User: The target is a relaxase domain-containing protein from Actinomycetes.

Target sequence: MGVHVSLVRVTQRGTSSKGRRVEYLASVGRSGDTFAGLCARSELPMLRRVDPYNSQILTARDMPQFISELEATRAGSAGQDVGVAGLLDDLLGLARRCASQAGLEVHLDGD

Starting antibody Fv, with heavy (HC) and light (LC) chains each numbered sequentially: VH: QVQLVQSGAEVKKPGASVKVSCKAFGYTFTDHSMHWVRQAPGQGLEWVGWILPINGETNYAQKFQGRVTMTRDTSISTAYMELSRLRSDDTAVYYCARYIFHLGSLDIWGQGTMVTVSS VL: DIQMTQSPSSVSASVGDRVTIACRASESNSNNLNWYQQRPGKAPQLLIYAASTLQSGVPSRFSGSGSGTDFTLTINSLQPEDFATYYCQQKRSKTLTFGGGTKLEIK

A model of the two together, with the target as the first chain:
């Protein structure tokens, strides 16, 4: 069971839901089972609510807290688990891009 | 060096309260949660609860709900556990322990604080 | 809550022996099972996390295995410093549960 994480650009044409378009810019999620595991072990409010059976959209407003939680999770990973550290660095990269550029979202998609 | 240093031993009478402190050194206090675990003499480990220093959120074992209060002061990197309405079976060593979110485990433990409740 | 049962509650062994300690969960949760060592008079120390991963600095004579509800800790070639009490632990949702402990004593 995994959670895939994508950075997307959202454009809206008109007022219809069919006018909402997403463009996938980058993803982290081929190791989605690892991120799902991190979320399941987390006590942090955003991460502990990630559901491997559902999807969730995070916007720029969510990024300060999401980045903070990823940084806290990263803080204990130095020295032993290079794969987890790399995953968290990739996730932070997507989150920071989402925070810094208009019209971006982070999508957390369960299997 | 990562370290947790707890306050000294306490002797209390039944019905009193005790507040144990746990000061963190060598890491960013708000990047982890702090758990409290007790151990009665000759007995196993019993989980009491946790606090998230970043926002103050707590979660307590059902057995302690209504009697335990966990707090923290982020300016001095210190967590506290207060247990009220003490009774003799609360006599134990109380440990604080750091939770590592990505490991899901308690990697650094304080030295323990003996709390003795006797009439 | 998950109940964790350790067996045996105590074991007597000699330096150089191989010892296996079992931990059983009342229901399947995940492989996020941890093992702790507590030497007499000391605080517990993390030994193994994620069922089988050794914490930094833990000697290779320690190993963990298992999945689902059944987990084991194995110590190959016991050393004098290994005589201690061992606890398993899991987290489910927001709560932690420890096993009852296994005391490993010198024969």

Advisor: All structures and changes in binding described here are predictions rather than measurements.

User: What do HC F101V and LC K94L do?

Advisor: Together they are expected to enhance affinity greatly, and this mutant becomes the parent, the base for further replacements. In CDR-H3, F101 rests against target L44, A72 and T73, whereas the smaller valine meets R41 and S42 and hydrogen-bonds to R41 through its backbone. In CDR-L3, leucine removes a positive charge beside target R48, keeps that contact and adds E43. HC H102 and LC N32 lose their hydrogen bonds to target R41. Better fit and less repulsion may both contribute.

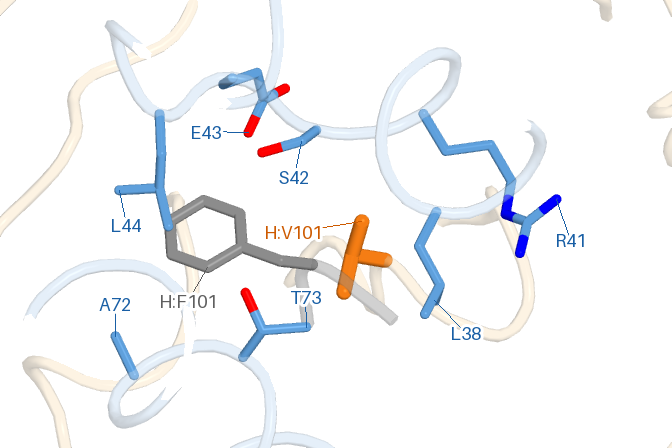
HC F101V near target R41, S42 and L44, with the old side chain gray, the new one orange and target residues blue. Dashes in these pictures mark polar contacts in a single prediction; the text counts only contacts that most of the models share.

User: What about HC Y99R and S105P with LC R92Y?

Advisor: This mutant is a far poorer predicted binder than the parent. In CDR-H3, Y99 hydrogen-bonds to the backbone of target R41 and lies against R41 and E43, while the other two sites make no stable contact. Arginine may be repelled by R41, and proline may distort the loop, but no reliable binding pose emerges to show this.

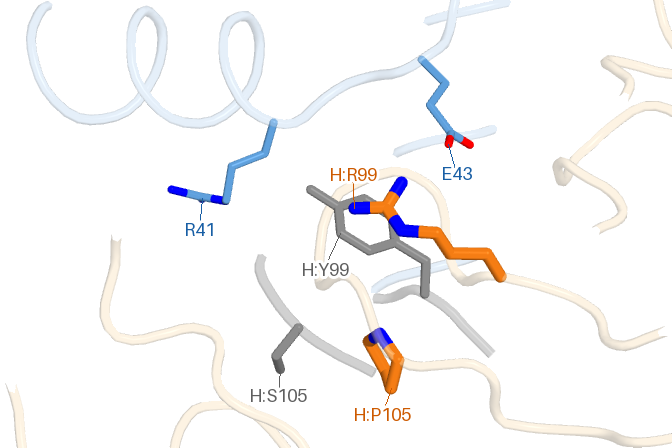
HC Y99R and S105P with target R41 and E43.

User: And HC E57Q with G104D?

Advisor: The pair is predicted to be very harmful. Neutral glutamine cannot keep the salt bridge from CDR-H2 E57 to target R48, and aspartate adds a side chain where CDR-H3 G104 grazes target R41. The mutant's placement is uncertain, so lost charge pairing and crowding are only possible causes.

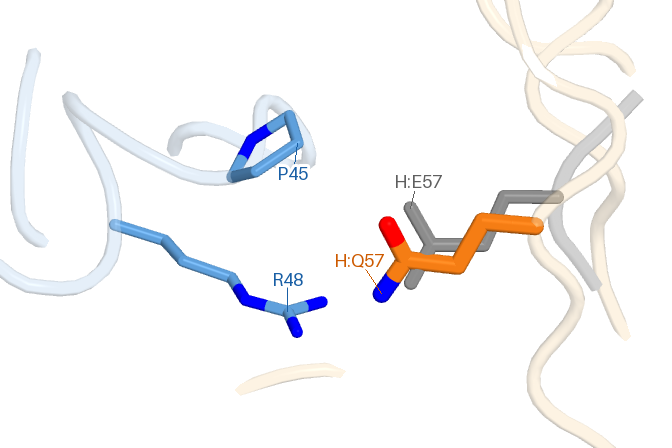
HC E57Q with target P45 and R48.

User: How does HC Y99W fare with LC N32R and L94F?

Advisor: It underperforms badly in silico, with no dependable pose. All three side chains grow beside target R41, E43 or R48, which may crowd the site. In CDR-L1, N32R also brings a positive charge to a position touching target R41.

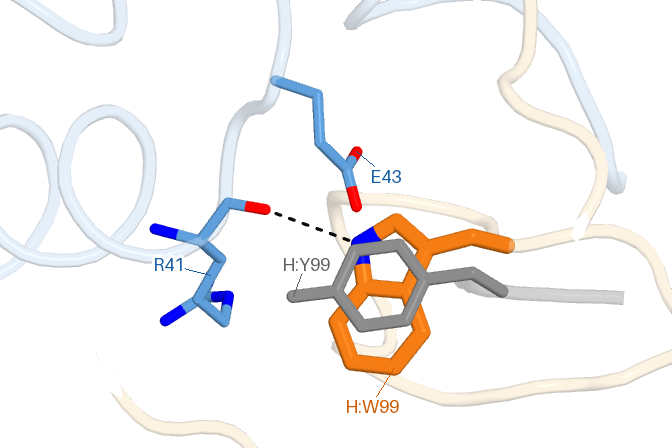
HC Y99W with target R41 and E43.

User: What happens with HC D31F, S33R and E57T?

Advisor: They are expected to reduce affinity sharply. In the parent's CDR-H1, D31 touches target A75 and the small S33 hydrogen-bonds to target E43. Arginine could complement that glutamate but may be too long to fit, and threonine cannot form the salt bridge to target R48. The new contacts are unresolved.

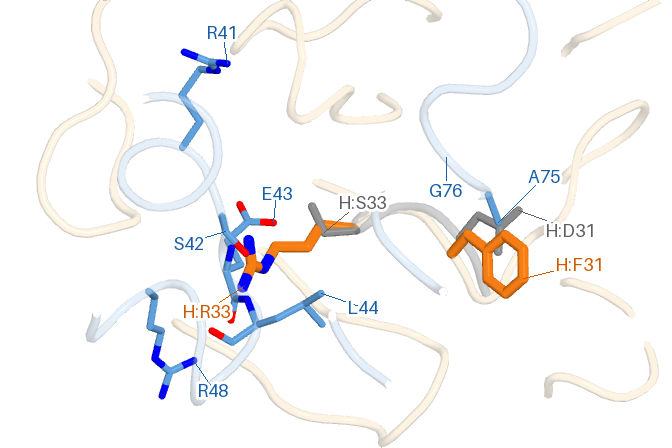
HC S33R and D31F, overlaid on the parent's pose, near target E43 and A75.

User: What about HC W50K with Y99D?

Advisor: The result is a much poorer predicted binder that cannot be placed reliably. W50 in CDR-H2 and Y99 both present aromatic rings to target E43. The replacements remove those surfaces, and aspartate may also repel the glutamate.

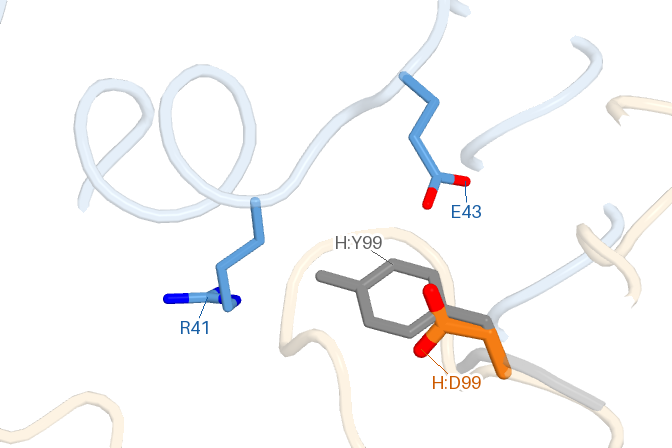
HC Y99D, overlaid on the parent's pose, with target R41 and E43.

User: And HC M34I, Y99R and I100V?

Advisor: This combination is predicted to be very harmful, and its pose is uncertain. Neither M34 in CDR-H1 nor I100 in CDR-H3 consistently touches the target. Losing the tyrosine against target R41 and E43 is the simplest explanation, though changes in loop shape are possible.

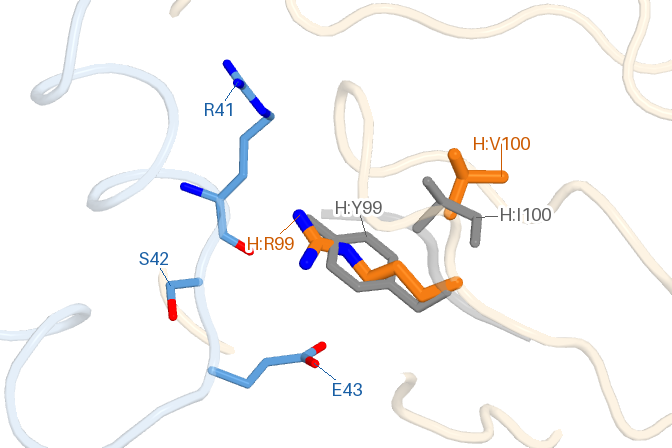
HC Y99R and I100V, overlaid on the parent's pose, with target R41, S42 and E43.

User: How do HC I54L and Y99I do with LC N32E?

Advisor: They underperform by a wide margin in silico, leaving no trustworthy pose. HC I54, in CDR-H2, only brushes target L44 and A72. LC E32 could in principle pair with target R41, but HC I99 has neither the ring nor the hydroxyl of tyrosine, which may matter more.

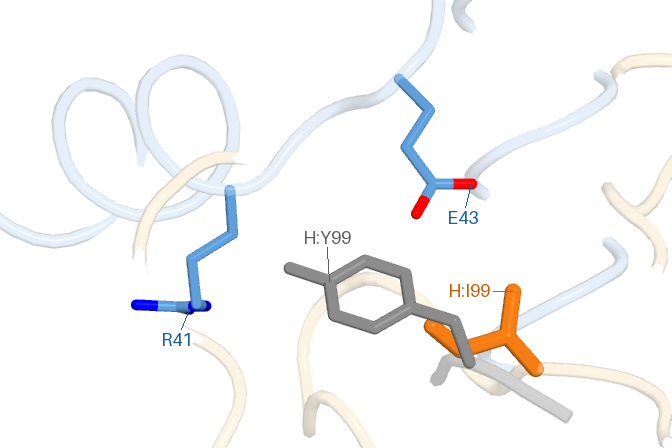
HC Y99I with target R41 and E43.

User: What do HC H32F and Y99W do?

Advisor: They are expected to reduce affinity. In CDR-H1, phenylalanine touches target G76 just as histidine does. Tryptophan keeps the hydrogen bond to the target R41 backbone and the E43 contact, but no longer packs against R41, and LC K91 loses its contact with E43. The larger ring seems an imperfect substitute for tyrosine.

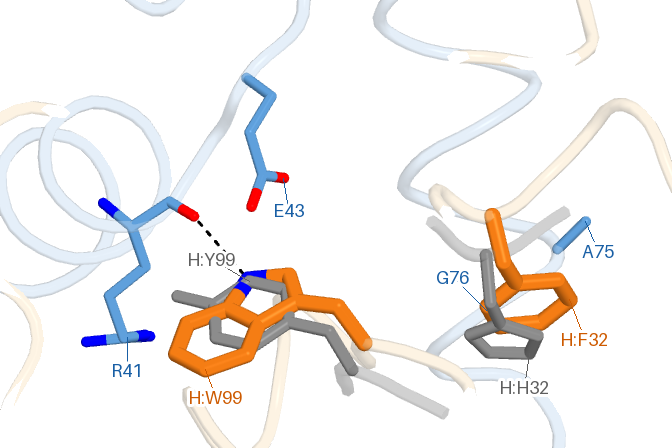
HC Y99W and H32F with target R41, E43 and G76.

User: What about HC N55V and H102F with LC L94Y?

Advisor: This mutant is a far poorer predicted binder. In the parent, HC N55 in CDR-H2 skims target P45, HC H102 in CDR-H3 lies against target S77 and Q80, and LC L94 meets target E43 and R48. Phenylalanine may suit those polar neighbours poorly, or tyrosine may be too bulky. Without a credible pose, the cause stays open.

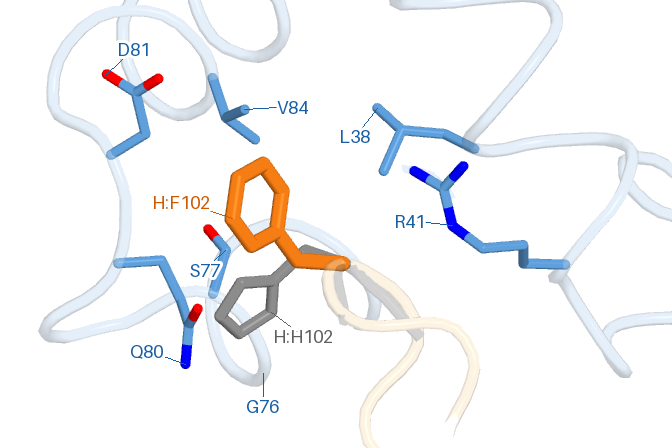
HC H102F near target S77, Q80 and V84.

User: And HC L52N and L103Q with LC N32D?

Advisor: The set is predicted to be harmful. LC D32 gains a salt bridge to target R41, and HC H102 regains its backbone hydrogen bond there, but LC K91 loses its own bond to R41. In CDR-H2, L52's packing against target E43 and L44 dwindles to a faint L44 contact, while Q103 in CDR-H3 only grazes target R41 and Q80. The losses apparently outweigh the gains.

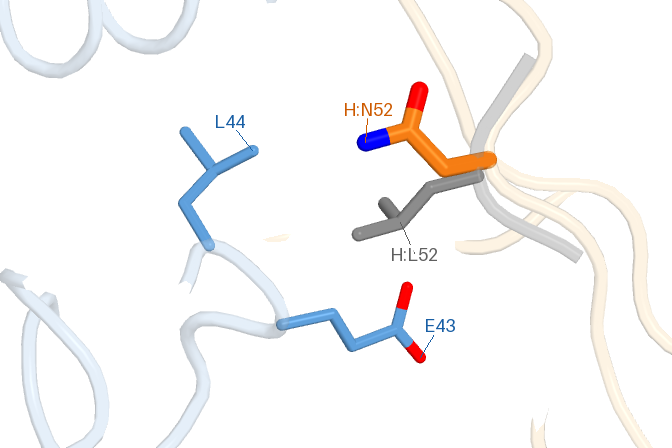
HC L52N with target E43 and L44.

User: How do HC I54A, E57T and L103V fare?

Advisor: They underperform the parent in silico. Threonine gives up the salt bridge to target R48, alanine loses the light touch on L44 and A72, and valine, like leucine, only brushes R41. HC L52 and Y99 also lose packing, although HC H102 gains a backbone hydrogen bond to target R41. A looser CDR-H2 plausibly explains the decline.

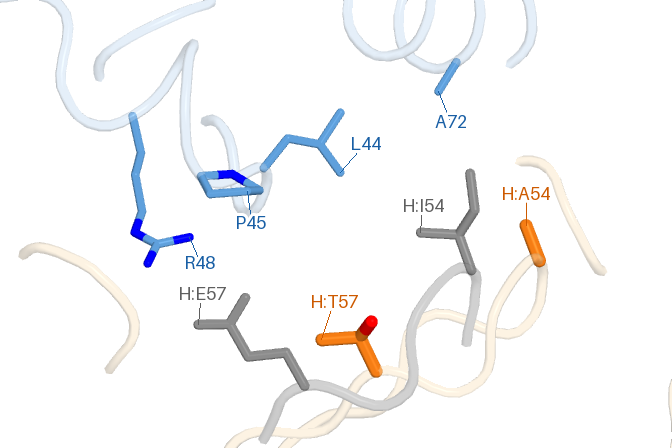
HC E57T and I54A with target L44, R48 and A72.

User: What happens with HC D31L, I54K and H102T?

Advisor: This mutant is a better predicted binder and becomes the parent. Where D31 touches only target A75, leucine spreads over A72, A75 and G76, a helical patch suited to a nonpolar side chain. T102 keeps the contacts with target S77 and Q80 and adds a hydrogen bond to Q80, while K54 has no stable contact. Either gain could be responsible.

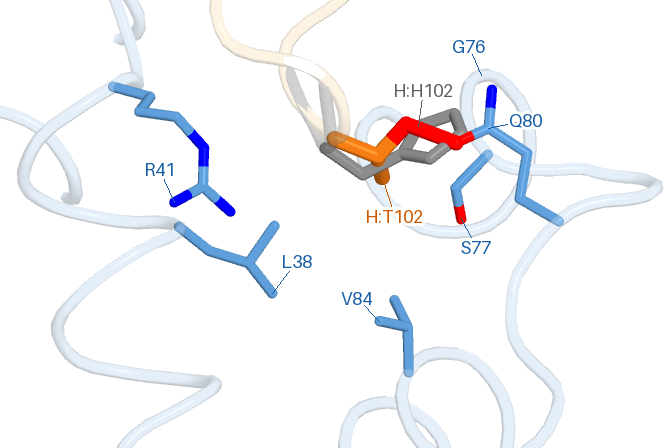
HC H102T near target S77 and Q80.

User: And HC K54I, I100D and T102H?

Advisor: These are predicted to be helpful, giving a new parent. The restored I54 brushes target L44 and A72. The restored H102 trades threonine's Q80 hydrogen bond for one to the target T73 backbone, and HC H32 loses its contact with target G76. Position 100 makes no steady contact before or after, so contacts do not explain any contribution from aspartate.

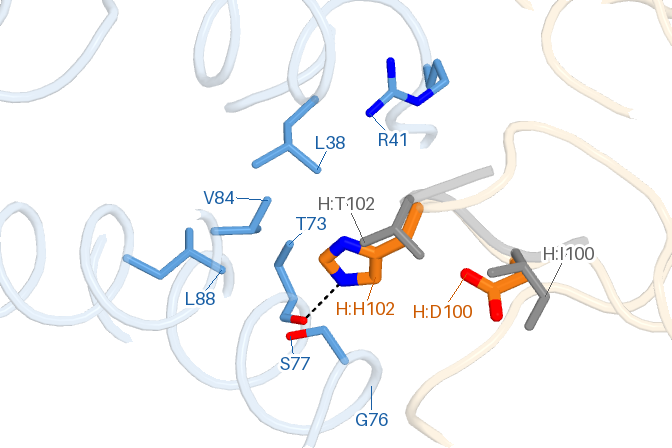
HC T102H and I100D near target R41, T73 and S77.

User: What about HC L52I and Y99D with LC L94R?

Advisor: They are expected to reduce affinity greatly, and no convincing pose is found. All three original residues touch target E43. Aspartate near E43 and arginine near target R48 would each bring like charges together, a plausible penalty on top of the lost aromatic ring.

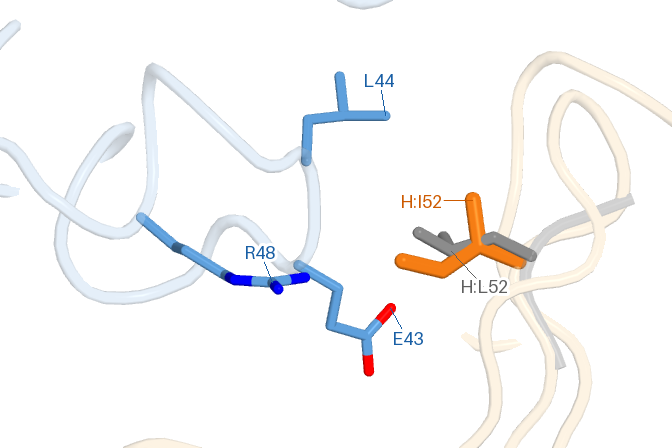
HC L52I, overlaid on the parent's pose, with target E43, L44 and R48.

User: Which design is best overall?

Advisor: The current parent, a far better predicted binder than the start, with a confidently modelled interface. It carries HC D31L, I100D and F101V, and LC K94L.

Its sequence: VH: QVQLVQSGAEVKKPGASVKVSCKAFGYTFTLHSMHWVRQAPGQGLEWVGWILPINGETNYAQKFQGRVTMTRDTSISTAYMELSRLRSDDTAVYYCARYDVHLGSLDIWGQGTMVTVSS VL: DIQMTQSPSSVSASVGDRVTIACRASESNSNNLNWYQQRPGKAPQLLIYAASTLQSGVPSRFSGSGSGTDFTLTINSLQPEDFATYYCQQKRSLTLTFGGGTKLEIK

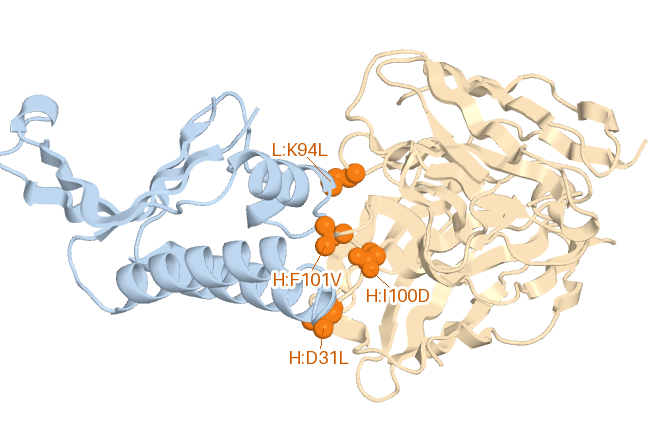
The final complex, with the target pale blue, the binder pale orange and side chains that differ from the start as orange spheres.

User: What does this target want from a binder?

Advisor: The predictions favor a close fit around target R41 and E43. E43 takes hydrogen bonds from HC S33 and H35 and is surrounded by aromatic HC W50 and Y99 and aliphatic HC L52 and LC L94. R41 hydrogen-bonds with HC Y99, LC K91 and the backbone of the compact HC V101. Target R48 appears to prefer an acid at HC 57 and an uncharged, medium-sized residue at LC 94. Along the target helix from A72 to S77, the favored design has nonpolar HC L31 and hydrogen-bonding HC H102.

The predictions disfavor replacing HC Y99, adding bulk around target E43, placing positive charge beside target R48 and thinning the CDR-H2 contacts. Every mutant combines replacements, so these preferences at individual positions remain inferences.